# Design review: a minibinder for a flavin reductase-like protein

A phenylalanine on a target helix dominated this site, with side chains from the binder's strands and loops gathered around it. The target was a flavin reductase-like domain-containing protein from Alphaproteobacteria, and the binder an 84-residue miniprotein.

Target sequence: MTGTETISSAAFRFACGRFATGVTVVTAQDGTGQRWGLTVNSFSSVSLDPPLVLFSIDLGANSYAAITTADQFAINVLSAEQQPISDRFSFVKDEDRFKGIPLIAGEVGEPPLLEGCLCTIICDRENTVPGGDHTIMIGRVRRIVVTEDKAAQPLLYYAGCYAGLKV

Starting binder: MTKAERLVEALRREGVAAIVLEDGYLAVAPSSNSPDEPAPVDEDKAVYIEIEEDEEDPMGLIMEAFGIENVETPEELAAALEAQ

Backbone model:
């Protein structure tokens, strides 16, 4: 007699992969001034009033402590041209993840803001919620920067692969 | 797409964290906790393998790096990596 069936990791990943997403890099600055970033595709809008967003972060990420304890973080929504940026913040070979990464000017105290994005959403940390092997981060949106490039296209992720819009 | 890029896509479909980096490295980690997400599960377990753009045997390089033998398909390689 076998016990209760469980959901295999492969089946779950396959099912989740049916849902195409954009790609973001979440950036933060810690109390020593060190800059942190992590590629995630779990971004979601939550609320209009107050304006809230969320993403989830793996407990095992090297950036976990910095991002989850920072007062502010930015969600940088990547453009189709920014697959190299996504790669940089997914697997980090160099100690300085920001080496050679263009940034736009931010207001005093803001986290790093990546250049070339569709938009950047700057948040105060509103809440954290346990989610198994991840922490759900809820951000209260304080400022938004949106590209003026009306032709900009999103970087997409589907079934383990980067993709783009066909237009 | 290069052979390395095709291998990475096949490994990702099997749940392996893998990527071809812009500076000529193939990065692989044996497992991923994140459902269908680009980020690696554990950066300390990631292995970085220098490759040339036209690398003909990226699977063989991964097998050598992890001490894996007798694997012929990306699906078999993914299973062997998960057993690490």
């Amino acid at each position: 007699m076998t016990g209760t069936e469980t959901i295999s990791s492969a089946a779950f990943r396959f099912a989740c992969g049916r849902f195409a997403t954009g790609v973001t890099v979440v950036t933060a600055q810690d109390g020593t001034g060190q800059r942190w970033g992590l590629t995630v595709n779990s971004f979601s809008s939550v609320s209009l009033d107050p304006p809230l967003v969320l993403f989830s972060i793996d407990l095992g990420a090297n950036s976990y402590a910095a991002i989850t304890t920072a007062d502010q973080f930015a969600i940088n929504v990547l453009s189709a041209e920014q697959q190299p940026i996504s790669d940089r913040f997914s697997f980090v070979k160099d100690e300085d993840r920001f080496k050679g990464i263009p940034l736009i000017a931010g207001e005093v105290g803001e986290p790093p803001l990546l250049e070339g994005c569709l938009c950047t959403i700057i948040c105060d940390r509103e809440n954290t919620v346990p989610g198994g092997d991840h922490t759900i981060m809820i951000g209260r949106v304080r400022r938004i920067v949106v590209t003026e490039d009306k032709a900009a296209q999103p970087l997409l992720y589907y079934a383990g692969c980067y993709a783009g819009l066909k237009v | 797409m290069t052979k390395a890029e095709r291998l990475v896509e096949a490994l990702r479909r099997e749940g392996v964290a893998a990527i071809v980096l812009e500076d000529g490295y193939l990065a692989v980690a044996p497992s991923s906790n994140s459902p269908d997400e680009p980020a690696p599960v554990d950066e300390d377990k990631a292995v970085y393998i220098e490759i040339e753009e036209d690398e003909e045997d990226p699977m063989g390089l991964i097998m050598e790096a992890f001490g894996i033998e007798n694997v012929e398909t990306p699906e078999e390689l993914a299973a062997a990596l998960e057993a690490q």

That phenylalanine, target F91, met binder A17, I19, A27, A29, P40, A46 and Y48. Every structure and binding outcome here was computed, not measured. Edits always refer to the binder, and each candidate was compared with the parent sequence, the best design up to that point.

## 1. Y48→N

Binder Y48 lay against target F91 and K93 and hydrogen-bonded to the backbone of target V92. With asparagine there, the candidate ranked worse. No reliable binding pose emerged, perhaps because a short polar side chain could not cover the phenylalanine.

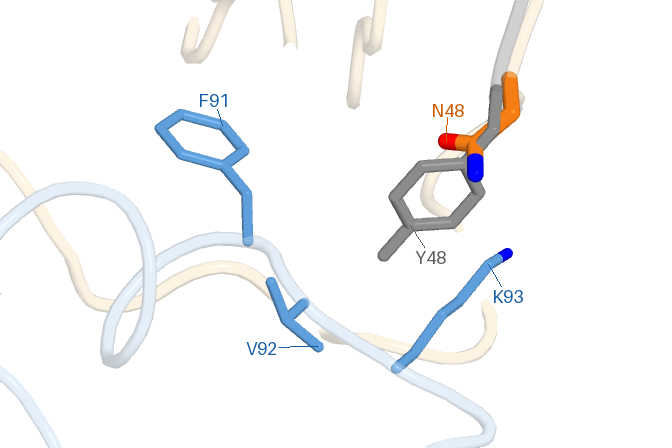
Y48→N, with the old side chain gray, the new one orange, and target F91, V92 and K93 blue. These views use one predicted model apiece and draw its polar contacts as dashes; the description keeps to bonds found in a majority of the models.

## 2. V20→Y/D23→W/P35→N

Binder V20 grazed target D87, D23 formed a salt bridge with target K93, and P35 touched target F12 and C16. The candidate scored below the parent sequence. Its placement was uncertain, and no single edit could be blamed.

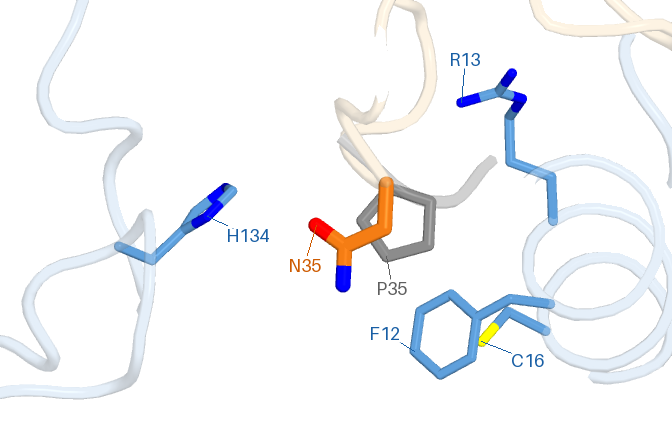
P35→N with target F12, R13, C16 and H134.

## 3. Y48→M

Methionine replaced the tyrosine beside target F91, V92 and K93. The edit was predicted to be neutral. M48 kept only the F91 contact, while binder L21 and V41 also reached that ring. Set against asparagine, this suggested that nonpolar coverage mattered more than the tyrosine's hydrogen bond.

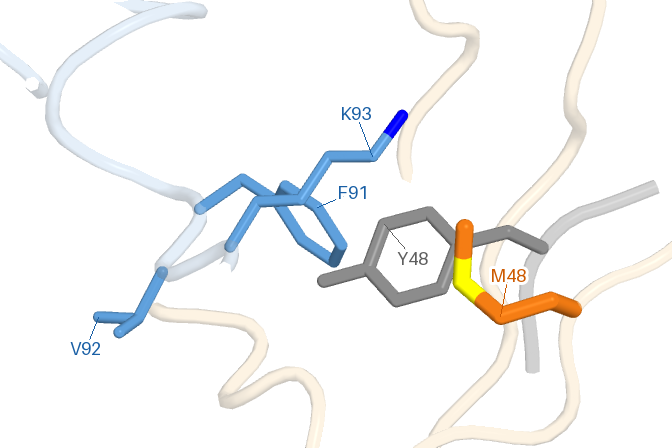
Y48→M beside target F91, V92 and K93.

## 4. A46→I

Binder A46, in a loop, touched target F91. The isoleucine candidate was predicted to bind better and became the parent sequence. I46 kept that contact, and binder Y48 gained hydrogen bonds to the target backbone at F91 and K93. The larger side chain probably filled space beside the ring.

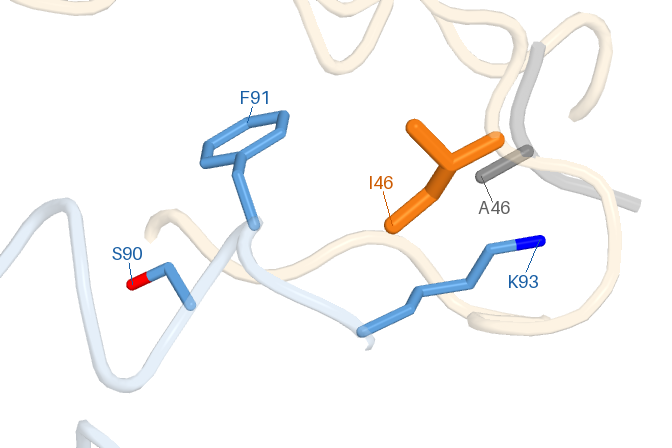
A46→I with target S90, F91 and K93.

## 5. R12→V/P38→Q/P40→V

Binder R12, on the first helix, hydrogen-bonded to the backbone of target G160. In the loop, P38 met target T39 and Y157, and P40 met target S90. The combination was inferior by the score and gave no dependable pose. Removing both prolines may have loosened the loop, though losing the arginine could also have mattered.

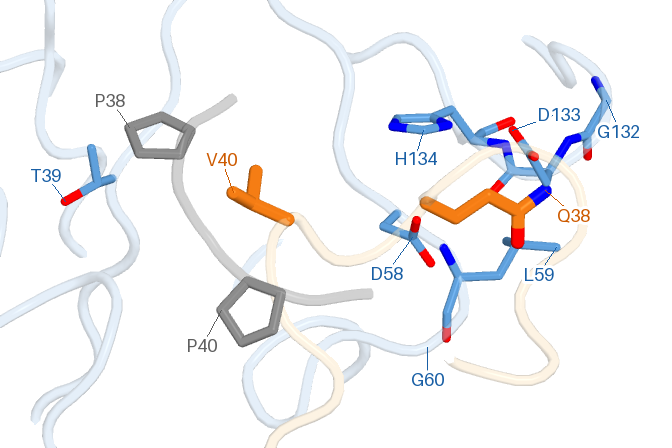
P38→Q/P40→V, laid onto the earlier design's pose, with target T39, D58, D133 and H134.

## 6. I19→Y

Binder I19, on the first strand, rested against target D87 and F91. Tyrosine was predicted to be strongly deleterious. The binder could not be placed reliably, possibly because the ring was too bulky for this spot.

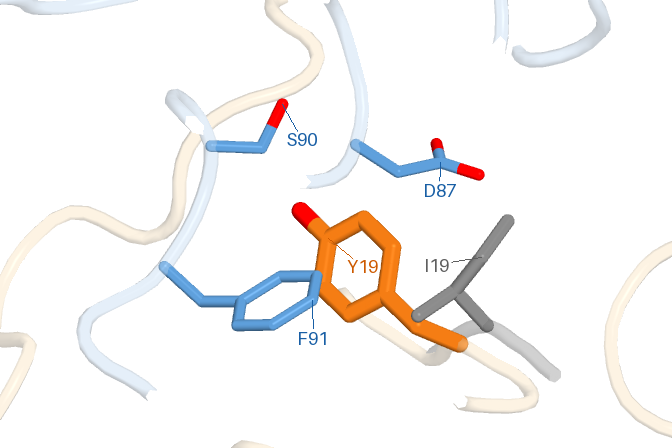
I19→Y near target D87, S90 and F91.

## 7. D36→F

Binder loop residue D36 hydrogen-bonded through its backbone to target N41. Phenylalanine ranked better and was carried forward. F36 kept that bond and nestled against target F12, R13 and C16, taking over the F12 and C16 contacts from binder P35. This largely nonpolar patch probably suited a ring better than a carboxylate.

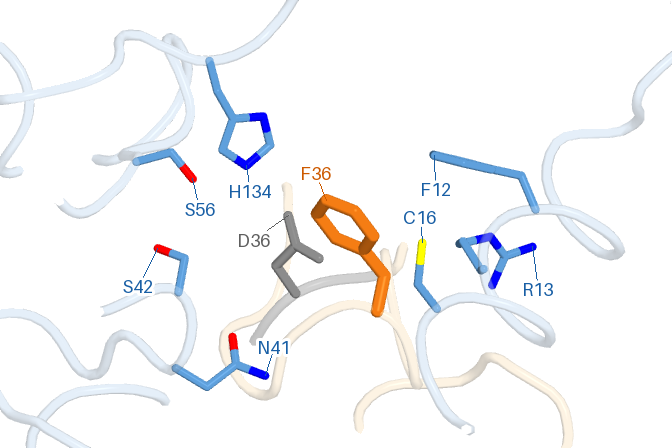
D36→F with target F12, R13, C16 and N41.

## 8. S34→Q

The backbone of binder loop residue S34 hydrogen-bonded to target R13. Glutamine scored about level with the parent sequence and was not retained. Q34 added a hydrogen bond to target Y157, but binder F36 lost its bond to target N41, plausibly an even trade.

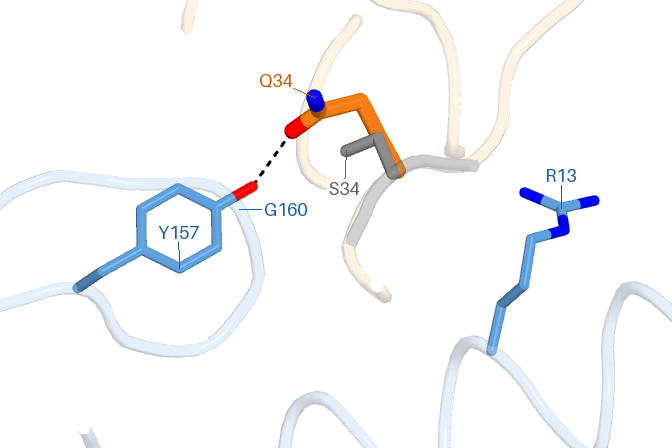
S34→Q beside target R13, Y157 and G160.

## 9. P40→I

Binder P40 sat against target S90 and F91. The isoleucine candidate was predicted to bind far worse and had no trustworthy pose. Since isoleucine is also nonpolar, the loop probably depended on proline's compact shape or backbone constraint.

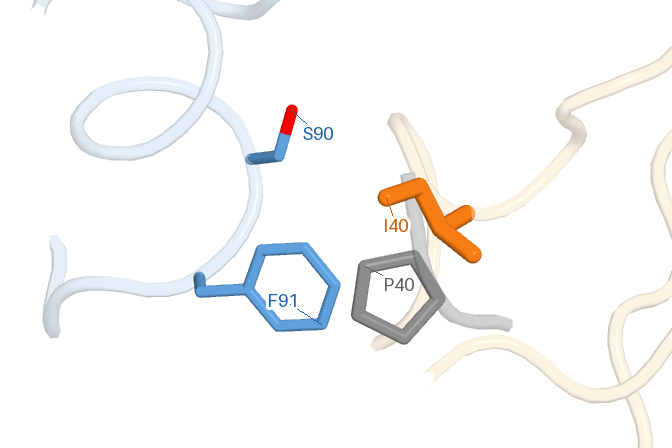
P40→I with target S90 and F91.

## 10. I19→L/S34→Y/A39→Y

Binder I19 contacted target D87 and F91, S34 bonded to target R13, and A39 touched target S90. This candidate scored far below the parent sequence. L19 kept its partners, Y34 reached target F91, and Y39 added target L38 and D58, while binder E22 left target P84. These contacts did not explain so large a drop.

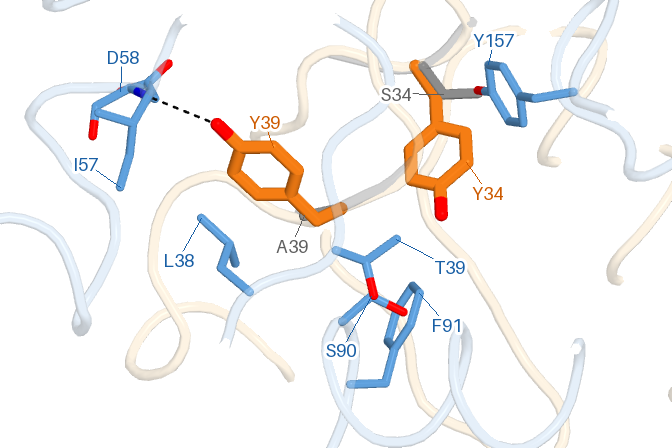
S34→Y/A39→Y with target L38, D58, S90 and F91.

## 11. E43→F

Binder loop residue E43 hydrogen-bonded to target N62 and formed a salt bridge with target R97. Phenylalanine ranked far worse. F43 spread across target N62, S90 to K93, and R97, while binder G15 and N33 lost hydrogen bonds to the target. Broader packing apparently could not replace the charge pairing.

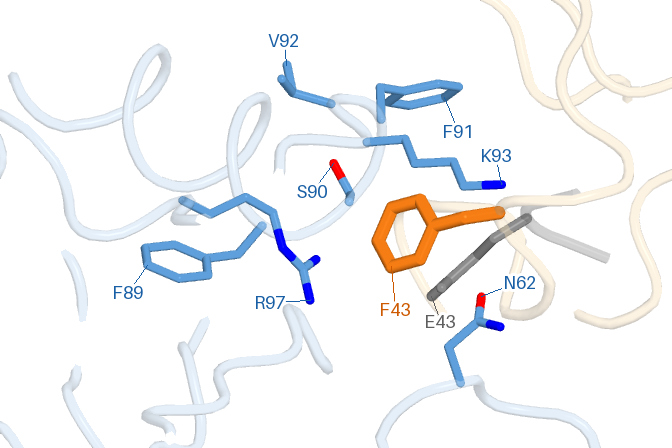
E43→F among target N62, F91, K93 and R97.

## 12. I19→K

Lysine replaced the strand isoleucine that lay against target D87 and F91. The result was far inferior by the score, with no credible pose. Although lysine might have paired with the aspartate, a long, charged side chain probably fitted poorly beside the ring.

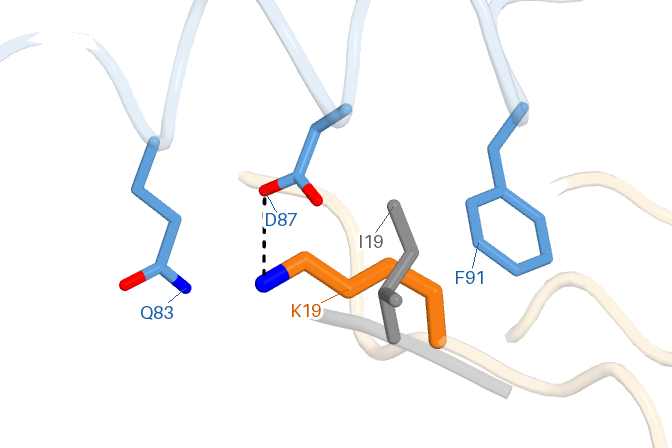
I19→K near target Q83, D87 and F91.

## 13. L21→W/A39→V/D44→T

Binder L21, on the first strand, touched target V92, A39 met target S90, and D44 formed a salt bridge with target K93. Together the edits were predicted to be strongly deleterious. W21 added target F91, V39 kept its contact, and T44 had no stable partner. Crowding by tryptophan may have shifted the binder, whose R12 traded target G160 for D87, but no edit was isolated.

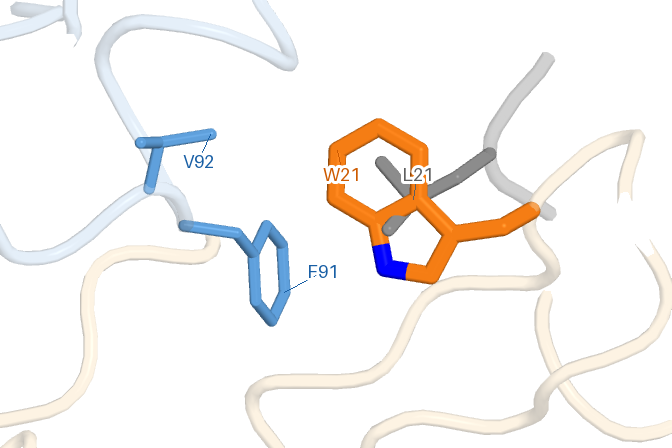
L21→W beside target F91 and V92.

## 14. I19→A/V41→R/D44→E

Binder I19 lay against target D87 and F91, loop residue V41 skimmed target G60, and D44 paired with target K93. The candidate was predicted to bind far better and became the parent sequence.

A19 kept its partners, R41 formed salt bridges with target D58 and D133, and E44 made no lasting contact. Elsewhere, binder R12, L21 and F36 reached target Y162, D87 and H134, respectively. Charge pairing and a closer fit around alanine were both plausible causes, but their contributions could not be separated.

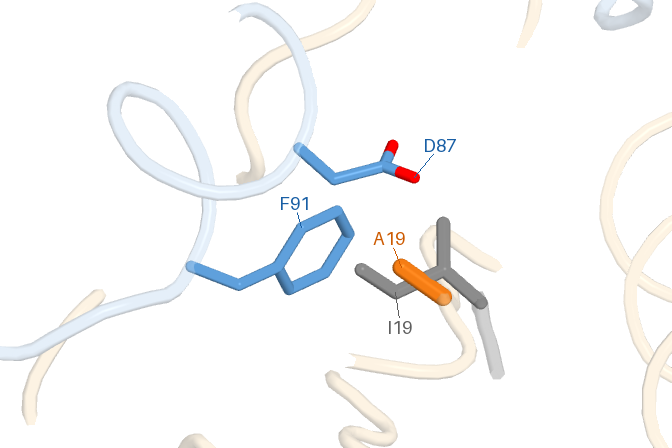
I19→A with target D87 and F91.

## 15. A17→I

Binder A17, in a loop, touched target F91. Isoleucine scored far below the parent sequence. I17 still met the ring, but the contacts just gained by binder R12, L21 and F36 disappeared, suggesting that the extra bulk pushed the binder out of position.

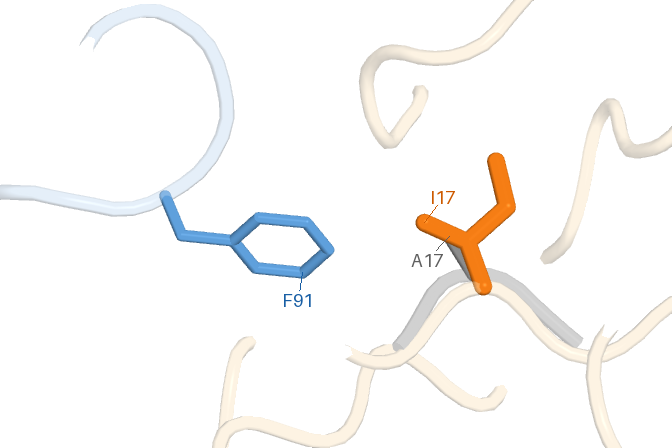
A17→I beside target F91.

## 16. P35→Y

Binder P35 now rested on target R13, G17 and A159. Tyrosine ranked about the same and was not kept. Y35 added target F14 and a backbone hydrogen bond with target G17. The binder's first helix lost packing against target G160 to Y162, perhaps cancelling the gain.

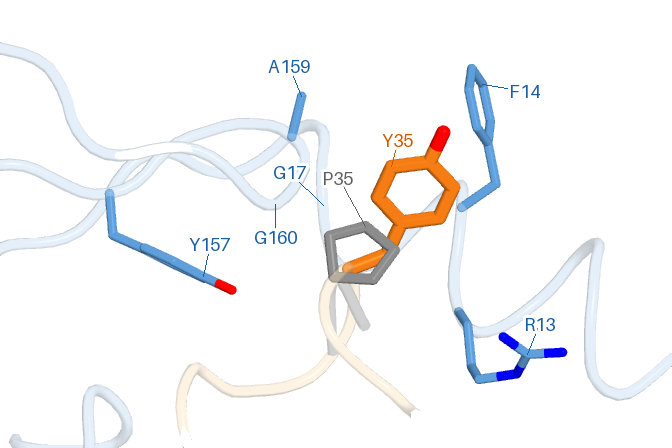
P35→Y with target R13, F14, G17 and A159.

## 17. S34→R

Binder S34 still bonded through its backbone to target R13. Arginine was predicted to be neutral, so the parent sequence stood. R34 kept that bond and added one to the backbone of target G160, while binder E9 and R12 lost some packing. As with glutamine, the side chain seemed to matter little to a contact made by the backbone.

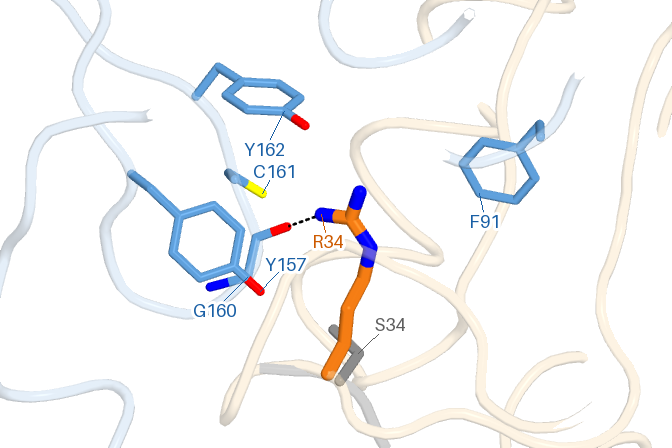
S34→R near target Y157, G160, C161 and Y162.

## 18. R13→L/E37→K/I46→M

The binder's own R13 touched target C161, and I46 met target F91. Binder E37 hydrogen-bonded to target H134 and Y157, close to the like charge of target D58. The candidate ranked far worse and yielded no reliable pose. Any relief of repulsion was apparently outweighed, though by which edit remained unclear.

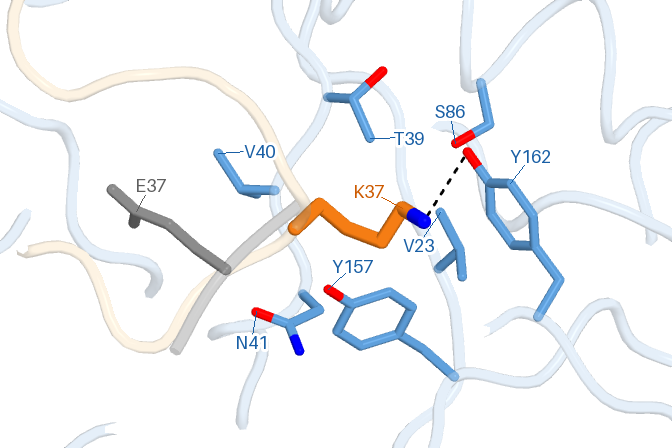
E37→K with target T39, N41, Y157 and Y162.

## The best design and what the target wants

Candidate 14 was best overall, carrying I19→A/D36→F/V41→R/D44→E/A46→I. It ranked far better than the start, and its interface was predicted with confidence.

Final binder: MTKAERLVEALRREGVAAAVLEDGYLAVAPSSNSPFEPAPRDEEKIVYIEIEEDEEDPMGLIMEAFGIENVETPEELAAALEAQ

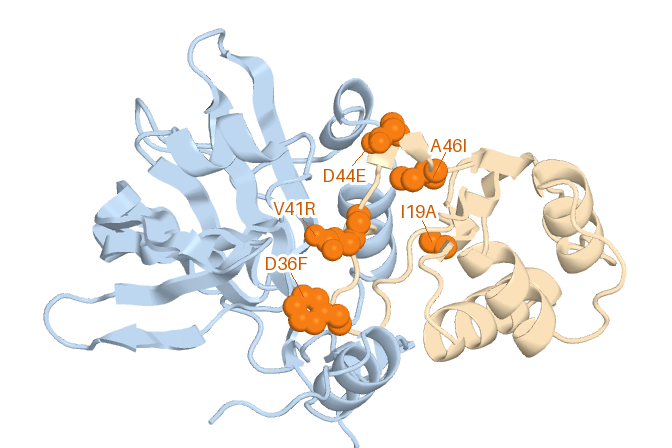
The whole final complex, with the target pale blue, the binder pale orange, and side chains that differ from the start as orange spheres.

The predictions favored a closely fitted nonpolar cradle around target F91: alanine at binder position 17, proline at 40, isoleucine at 46, and tyrosine or methionine at 48. Beyond it, they favored binder F36 on target F12, R13 and C16, and binder E43 facing target N62 and R97. Binder A19 beside the ring and R41 between target D58 and D133 were supported only as a set with binder E44.

Binder position 34 tolerated glutamine or arginine, and 35 tolerated tyrosine, without gain. The predictions disfavored isoleucine at binder positions 17 or 40, tyrosine or lysine at 19, phenylalanine at 43 and asparagine at 48. Added contacts alone were a poor guide, since several bulkier candidates touched new parts of the target and still ranked far worse.